How does a protein grip a surface where greasy side chains lie among charges and exposed loop backbone? It has to cover the nonpolar parts while finding partners for the polar groups that lose their water. That is the problem posed by this site on a DUF4262 domain-containing protein from Gammaproteobacteria, and the binder here is a nanobody. All structures and outcomes below are computed predictions, and none has been tested in the laboratory.

Target sequence: MSDVMGKVEDDIKKHGWHVLSVFSKDAPSFSYSIGFTETLDHPEIIMSGLDTSLMHSLINDIGQLIRNGQRFTNNQLSEEVIKGYPVKFSKISELNKEEYLRAAVSIYSIEKFDALQCIWPDKEGKFQEESNTAQEVLS

Starting nanobody: EVQLVESGGGLVQPGGSLTLSCAASGFTFSDFDMAWYRQAPGKKRELVAFIFPEGYIKYMDSVKGRFTISRDNAKNSVYLQMNSLRAEDTAVYYCAASSYGSLDFSWGQGTLVTVSS

The predicted pose of the binder on its target:
């Protein structure tokens, strides 16, 4: 029995979603939601390059905003996630869903959900790949 | 190079207050994310509060409404005001710093907070 997948399903049942963090030696750590599709009818959210506890907390905040009626779409800017601090949502390709959101793909199948990256800006307010941040911006 | 020195810990009764301070040197303070973490005996180190260079603040749910993080860029210092302390707040508190956008935190040596009757 996979205790990890059981815990994911328990969290979805109890809290509406689960947040999974993935640590890597070669790339920035990332965290993503599992369950927004099922319980909120909303794309899953992935974040990269911040402390994993912080990303976990921010993804929970996004979940609460969606539960309270907010919807996020591709290329949308929002200051509601971090008050007064813009983040940008960007759609994740099918290839990157499979590469990064592996537990969600296992539970829902790749065709059954969409995903957005919540991208935080550099010190100059830019979301470019050339920003000097630990964040890996996916396409 | 990066140096972080915490102070202000001690023994306090439940419901009491303490202010922790962290003096920073060896880096451009205004460019760094600053945070407080804590580690209770036998537990993992956990985030308490985070403050971005631009001043945005995030608190973990366990301390929200009771703790206040602040930074003073002129003094290269970050503070944690802890009010309404509970026994479960007993831990070694660590100041942490990371350049904005970096994964790698530098850590202080920690300051012990004991909340006990």
């Amino acid at each position: 029995m996979s205790d990890v997948m059981g815990k994911v399903e328990d969290d979805i049942k109890k809290h509406g979603w689960h947040v999974l963090s993935v640590f890597s030696k070669d790339a920035p750590s990332f965290s993503y939601s599992i369950g927004f599709t099922e319980t909120l009818d909303h794309p899953e959210i992935i974040m990269s390059g911040l402390d994993t506890s912080l990303m976990h907390s921010l993804i929970n905040d996004i979940g609460q905003l969606i539960r309270n009626g907010q919807r996020f779409t591709n290329n949308q800017l929002s200051e509601e996630v971090i008050k007064g601090y813009p983040v940008k949502f960007s759609k994740i390709s099918e290839l990157n869903k499979e590469e990064y959101l592996r537990a969600a793909v296992s539970i829902y199948s790749i065709e059954k959900f969409d995903a957005l990256q919540c991208i935080w800006p550099d010190k100059e307010g830019k979301f470019q790949e050339e920003s000097n941040t630990a964040q890996e911006v996916l396409s | 190079e990066v140096q972080l020195v915490e102070s202000g810990g001690g023994l306090v009764q439940p419901g009491g207050s303490l202010t922790l301070s962290c003096a920073a040197s060896g880096f451009t303070f205004s460019d760094f994310d600053m945070a407080w973490y804590r580690q209770a005996p036998g537990k993992k180190r956990e985030l308490v509060a985070f403050i971005f260079p631009e001043g945005y603040i995030k608190y973990m749910d366990s301390v929200k409404g009771r703790f206040t993080i602040s930074r003073d860029n002129a003094k290269n210092s970050v503070y944690l005001q802890m009010n309404s302390l509970r026994a479960e707040d007993t831990a070694v508190y660590y100041c942490a710093a990371s350049s904005y956008g970096s994964l790698d935190f530098s850590w202080g040596q920690g300051t012990l907070v004991t909340v006990s009757s």

Residues are numbered sequentially along each chain, without an antibody numbering scheme. In the starting model, the binder's L47, F50 and K58 meet a target helix around L54. The binder's CDR2 residues F52, E54 and Y56 cover the target loop from I82 to Y85. In CDR3, Y100 lies against target Y85 and the stretch from W120 to K123, while L103 sits by target G49. Each step mutates the running best, which at first is this design.

Step 1 makes E54N in CDR2, and predicted affinity is much higher. The glutamate simply rests against target Y85. Asparagine keeps that contact and hydrogen bonds to the backbone of target K83, while its own backbone bonds to Y85. Elsewhere, binder K58 gains contact with target L58, and binder Y100 loses its hydrogen bond to Y85. A neutral amide can both donate and accept hydrogen bonds, so it probably suits exposed backbone better than a carboxylate does. This variant becomes the running best.

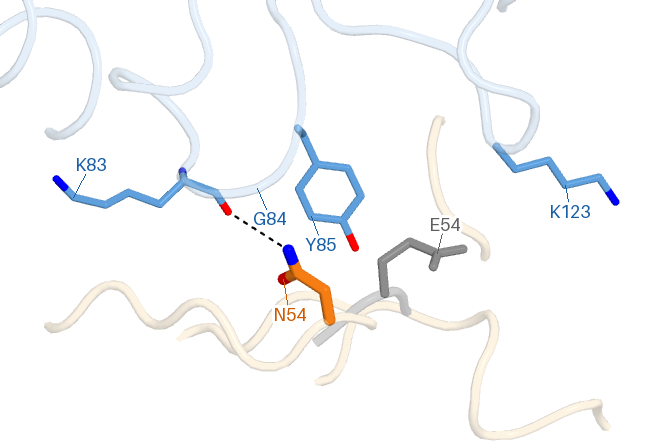
E54N beside target K83, G84, Y85 and K123, with the old side chain gray, the new one orange and the target's residues blue. These views use one predicted model apiece and draw its polar contacts as dashes; the text goes by what most predictions agree on, which may be fewer bonds.

Step 2 combines G101A and S102H in CDR3 and is predicted to be damaging. Both original residues only graze the target, near A134. The alanine instead brushes target G49 and L50, the histidine finds no lasting partner, and binder Y100 loses its hydrogen bond to the backbone of target P121. Larger residues may reshape this turn, though either mutation could be responsible.

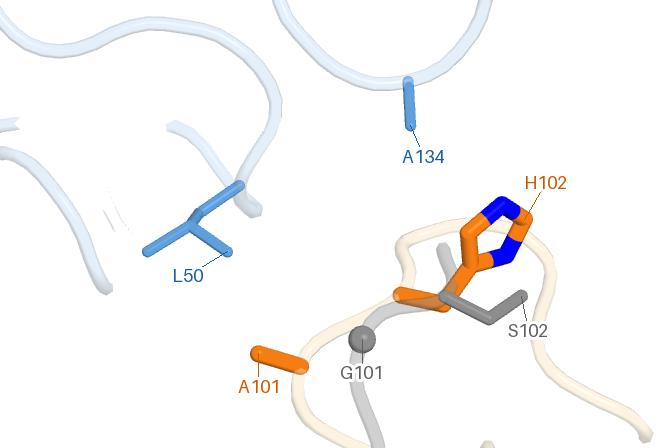
G101A and S102H near target L50 and A134, with the old binder overlaid on the new pose.

In step 3, F52I and G101A together are predicted to destabilize the complex severely. Binder F52 had nestled among target L54, I82 and Y85, a hydrophobic patch between helix and loop. The variant cannot be placed reliably, so its contacts are unknown. A branched isoleucine may fit poorly where a flat ring lay, but G101A, also present in step 2, may share the blame.

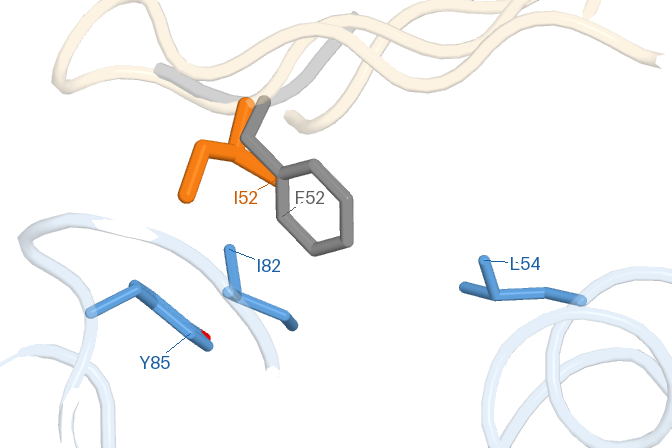
F52I with target L54, I82 and Y85.

Step 4 pairs F52T with L103N, and predicted affinity is far lower. Threonine offers much less nonpolar surface to the patch around target I82, while asparagine replaces a leucine that lay against target G49 and L50. No dependable structure emerges, and this step alone cannot separate the two effects.

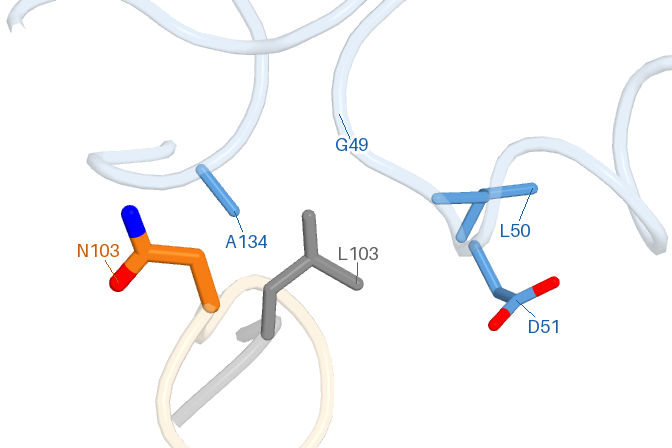
L103N near target G49, L50, D51 and A134, with the variant overlaid on the earlier design's pose.

Step 5, Y56R in CDR2, is predicted to be highly damaging. The tyrosine had leaned on target I82 and K83, and with arginine the binding arrangement becomes uncertain. Because this is a single mutation, the loss belongs to this position. Plausibly the ring's packing is missed, and a positive charge is unwelcome beside the target's lysine.

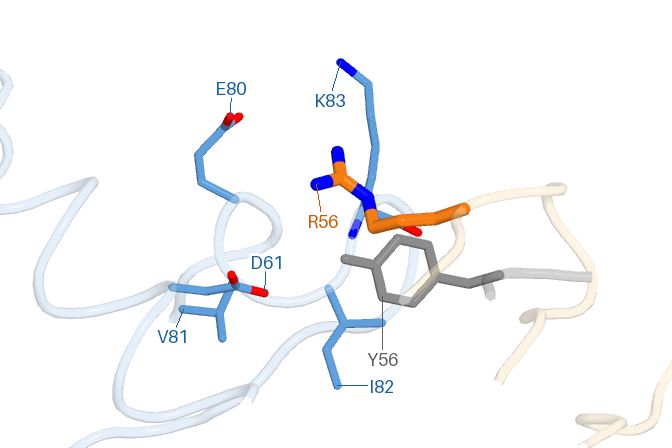
Y56R among target D61, E80, V81, I82 and K83.

With Y56W and L103F, step 6 gives much lower predicted affinity. The tryptophan retains target I82 and K83 and also reaches target L58, which binder K58 stops touching. The phenylalanine keeps target L50 and exchanges G49 for W120. Both larger rings find partners, so the contacts do not readily explain a loss this large. More hydrophobic bulk does not guarantee a better fit.

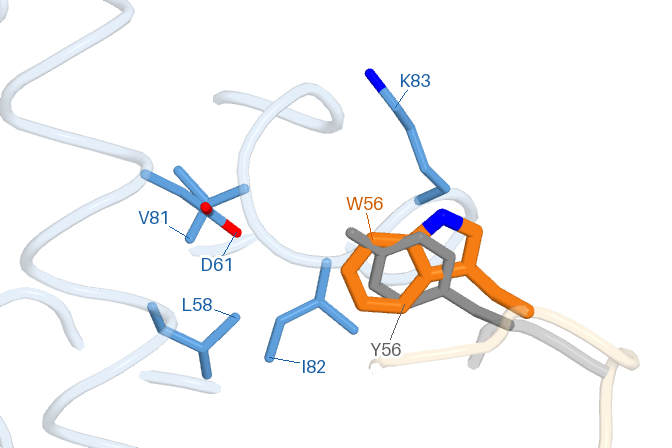
Y56W with target L58, D61, V81, I82 and K83.

Step 7 introduces F50L and K58H, which are predicted to destabilize the complex greatly. Binder F50 had covered target L54. Binder K58 had lain along the same helix, hydrogen bonding to target S57 and forming a salt bridge with target D61. Histidine is shorter and mostly uncharged, so it probably cannot replace that bridge, but the variant's placement is too uncertain to tell, and the loss of the ring may also matter.

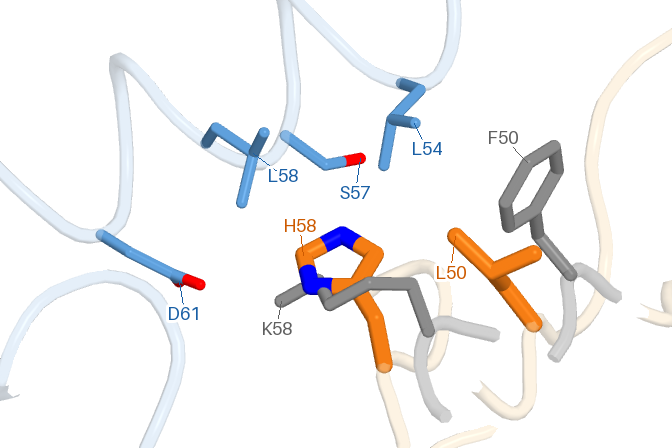
K58H and F50L facing target L54, S57, L58 and D61.

N54P and Y100L, in step 8, are predicted to be very damaging. The variant has no well-defined position on the target, leaving only the old contacts to reason from. Proline has neither a side-chain amide nor a backbone NH, so it is unlikely to preserve the hydrogen bonds to target K83 and Y85. Leucine lacks the broad ring that lay against target Y85 and P121 to K123.

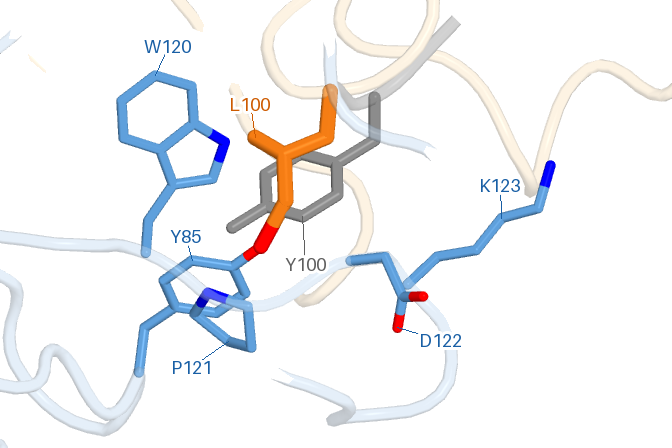
Y100L with target Y85, W120, P121, D122 and K123.

Step 9 makes N54D alone, and predicted affinity is sharply lower, with no trustworthy model of the complex. Aspartate has nearly the shape of asparagine, but it is negatively charged and its side chain cannot donate a hydrogen bond to the backbone of target K83. Both acids fare much worse than the amide here, which suggests that shortening the side chain does not by itself explain step 1. The running best still carries only E54N.

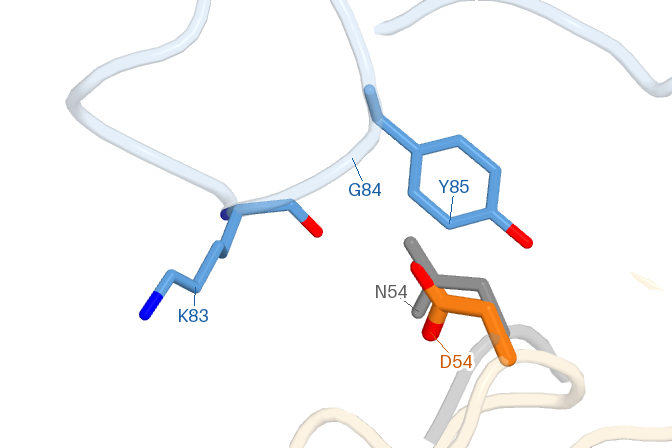
N54D beside target K83, G84 and Y85.

Step 10 combines Y100F and L103N in CDR3 and is predicted to be advantageous. Phenylalanine keeps the packing against target Y85, P121, D122 and K123 but gives up the hydrogen bond to the P121 backbone. Asparagine touches target G49 and L50 more lightly than leucine did. These contacts do not explain the gain, although the result hints that F52T was the main problem in step 4. Both mutations join the running best.

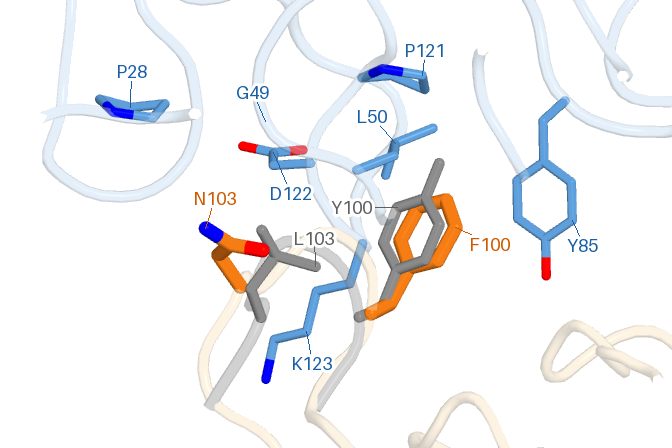
Y100F and L103N with target G49, L50, Y85 and P121 to K123.

In step 11, P53I and S102F leave predicted affinity far lower. The proline had only skimmed target Y85, and isoleucine makes no persistent contact. The new phenylalanine grazes target W120, whereas serine had grazed G49 and A134. More telling are the neighbors: binder F52 loses its packing against target Y85, and binder N54 loses its backbone hydrogen bond to it. Residues with little contact of their own may hold a loop in shape.

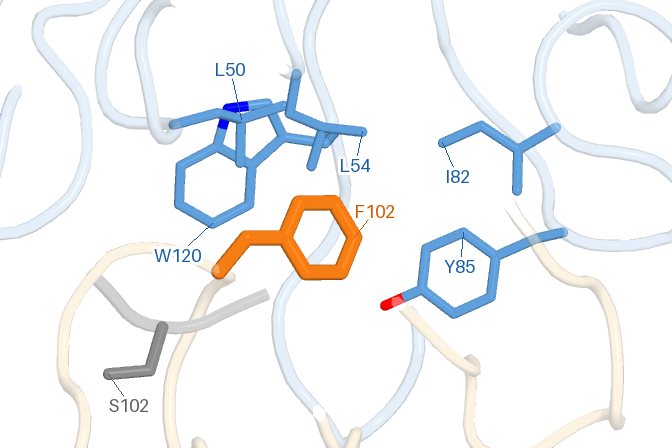
S102F with target L50, L54, I82, Y85 and W120, with the old binder overlaid on the new pose.

Step 12, F100V with N103L, is predicted to destabilize the complex strongly. Leucine regains its packing against target G49 and L50, but valine scarcely reaches target Y85, W120 and P121. Binder F52 and N54 also lose their hold on Y85. Since earlier running bests carried this leucine, the missing ring is the likelier cause, perhaps because CDR2 and CDR3 enclose target Y85 together.

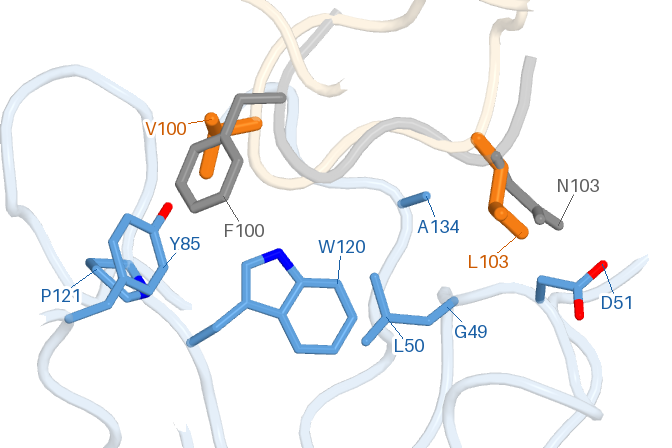
F100V and N103L near target G49, L50, Y85, W120 and P121.

Step 13 brings in F32Y and F100Y, which are predicted to stabilize the complex. Binder residue 32, in CDR1, has no sustained target contact in either form. The restored Y100 recovers its hydrogen bond to the backbone of target P121 and adds packing against W120. Binder G101 now bonds backbone to backbone with target A134, and binder N103 bonds to the backbone of target D51. CDR3 appears better seated, though an indirect contribution from F32Y cannot be excluded. Both mutations are carried forward.

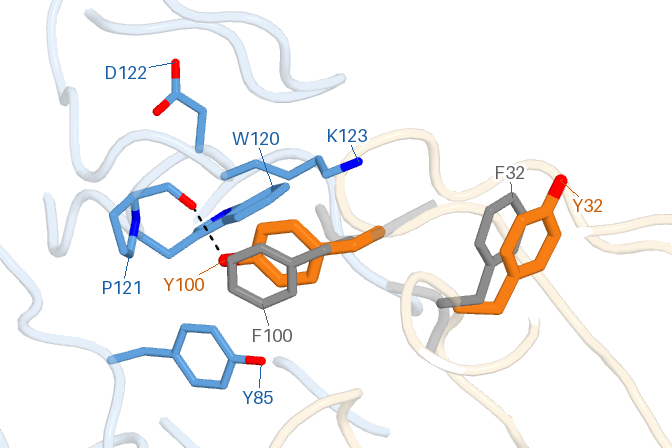
F100Y and F32Y, with target Y85, W120, P121, D122 and K123.

F52L is the only mutation in step 14, and it is predicted to be severely damaging. In the running best, the phenylalanine presses against target I82 and Y85, whereas the leucine variant finds no convincing placement. Leucine is hydrophobic too, so the ring's size and flatness probably matter, a reading that also fits the isoleucine and threonine variants.

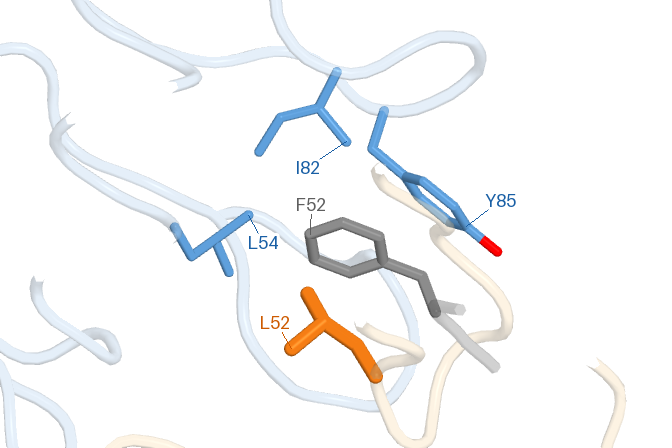
F52L beside target L54, I82 and Y85.

Step 15 makes F52R and N103Y, and predicted affinity is much lower. Arginine brings a charge to the nonpolar patch at target I82. Tyrosine puts a bulky ring where asparagine fitted against target G49 and L50 and bonded to the D51 backbone. Either could be disruptive, and the modelled complex is too uncertain to decide between them.

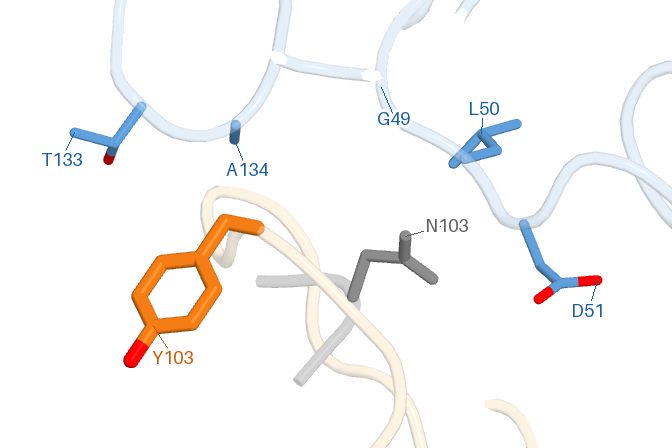
N103Y with target G49, L50, D51, T133 and A134.

In step 16, Y56D and N103I are predicted to destabilize the complex substantially, leaving no reliable binding geometry. Aspartate might seem a natural partner for target K83, but it removes the ring that covered both K83 and I82. Isoleucine's side chain cannot hydrogen bond to the backbone of target D51. Both losses may contribute.

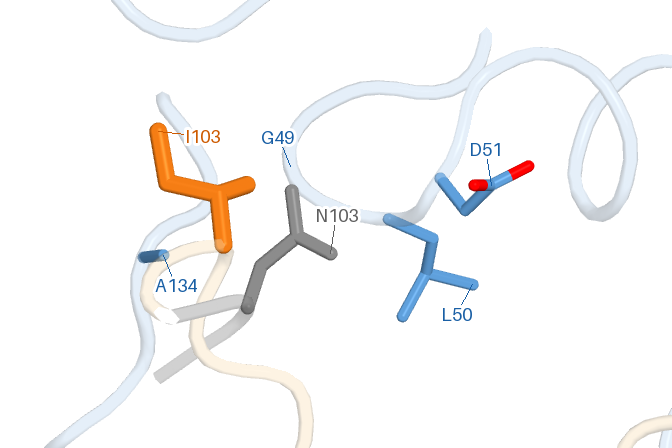
N103I near target G49, L50, D51 and A134, with the variant overlaid on the earlier design's pose.

The best design overall is the one from step 13. It differs from the start by F32Y, E54N and L103N, and its predicted affinity is much higher. Its interface is modelled with confidence, and also includes a salt bridge from binder D31 to target K123 and packing of binder M60 against target S53.

Final nanobody: EVQLVESGGGLVQPGGSLTLSCAASGFTFSDYDMAWYRQAPGKKRELVAFIFPNGYIKYMDSVKGRFTISRDNAKNSVYLQMNSLRAEDTAVYYCAASSYGSNDFSWGQGTLVTVSS

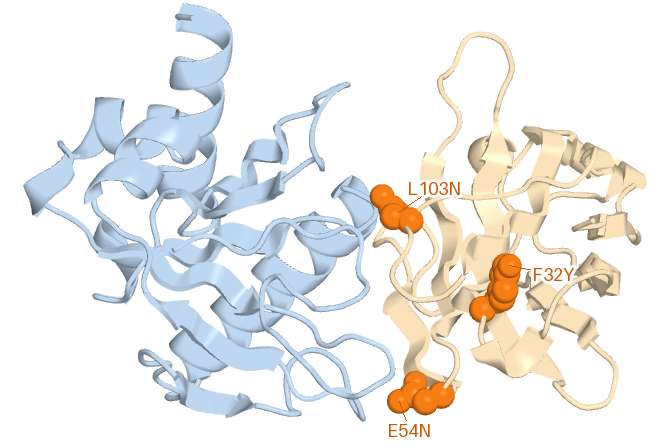
The whole final complex, with the target pale blue, the binder pale orange and the side chains that differ from the start as orange spheres.

For this target, the predictions favor aromatic packing bordered by hydrogen bonds to loop backbone. In CDR2, that means phenylalanine at 52 against target I82 and Y85, tyrosine at 56 over target I82 and K83, and a neutral asparagine at 54 for the K83 backbone. Binder F50 and K58, tested only together, are best kept against the target helix at L54 and D61. In CDR3, the favored combination is a ring at 100, with tyrosine able to bond to target P121, small residues at 101 and 102, and asparagine at 103 beside the backbone of target D51. The predictions argue against an acid at binder position 54, a charge at 56 and a nonaromatic residue at 52 or 100. On the less direct evidence of paired mutations, they also discourage added bulk at 53 and at 101 to 103.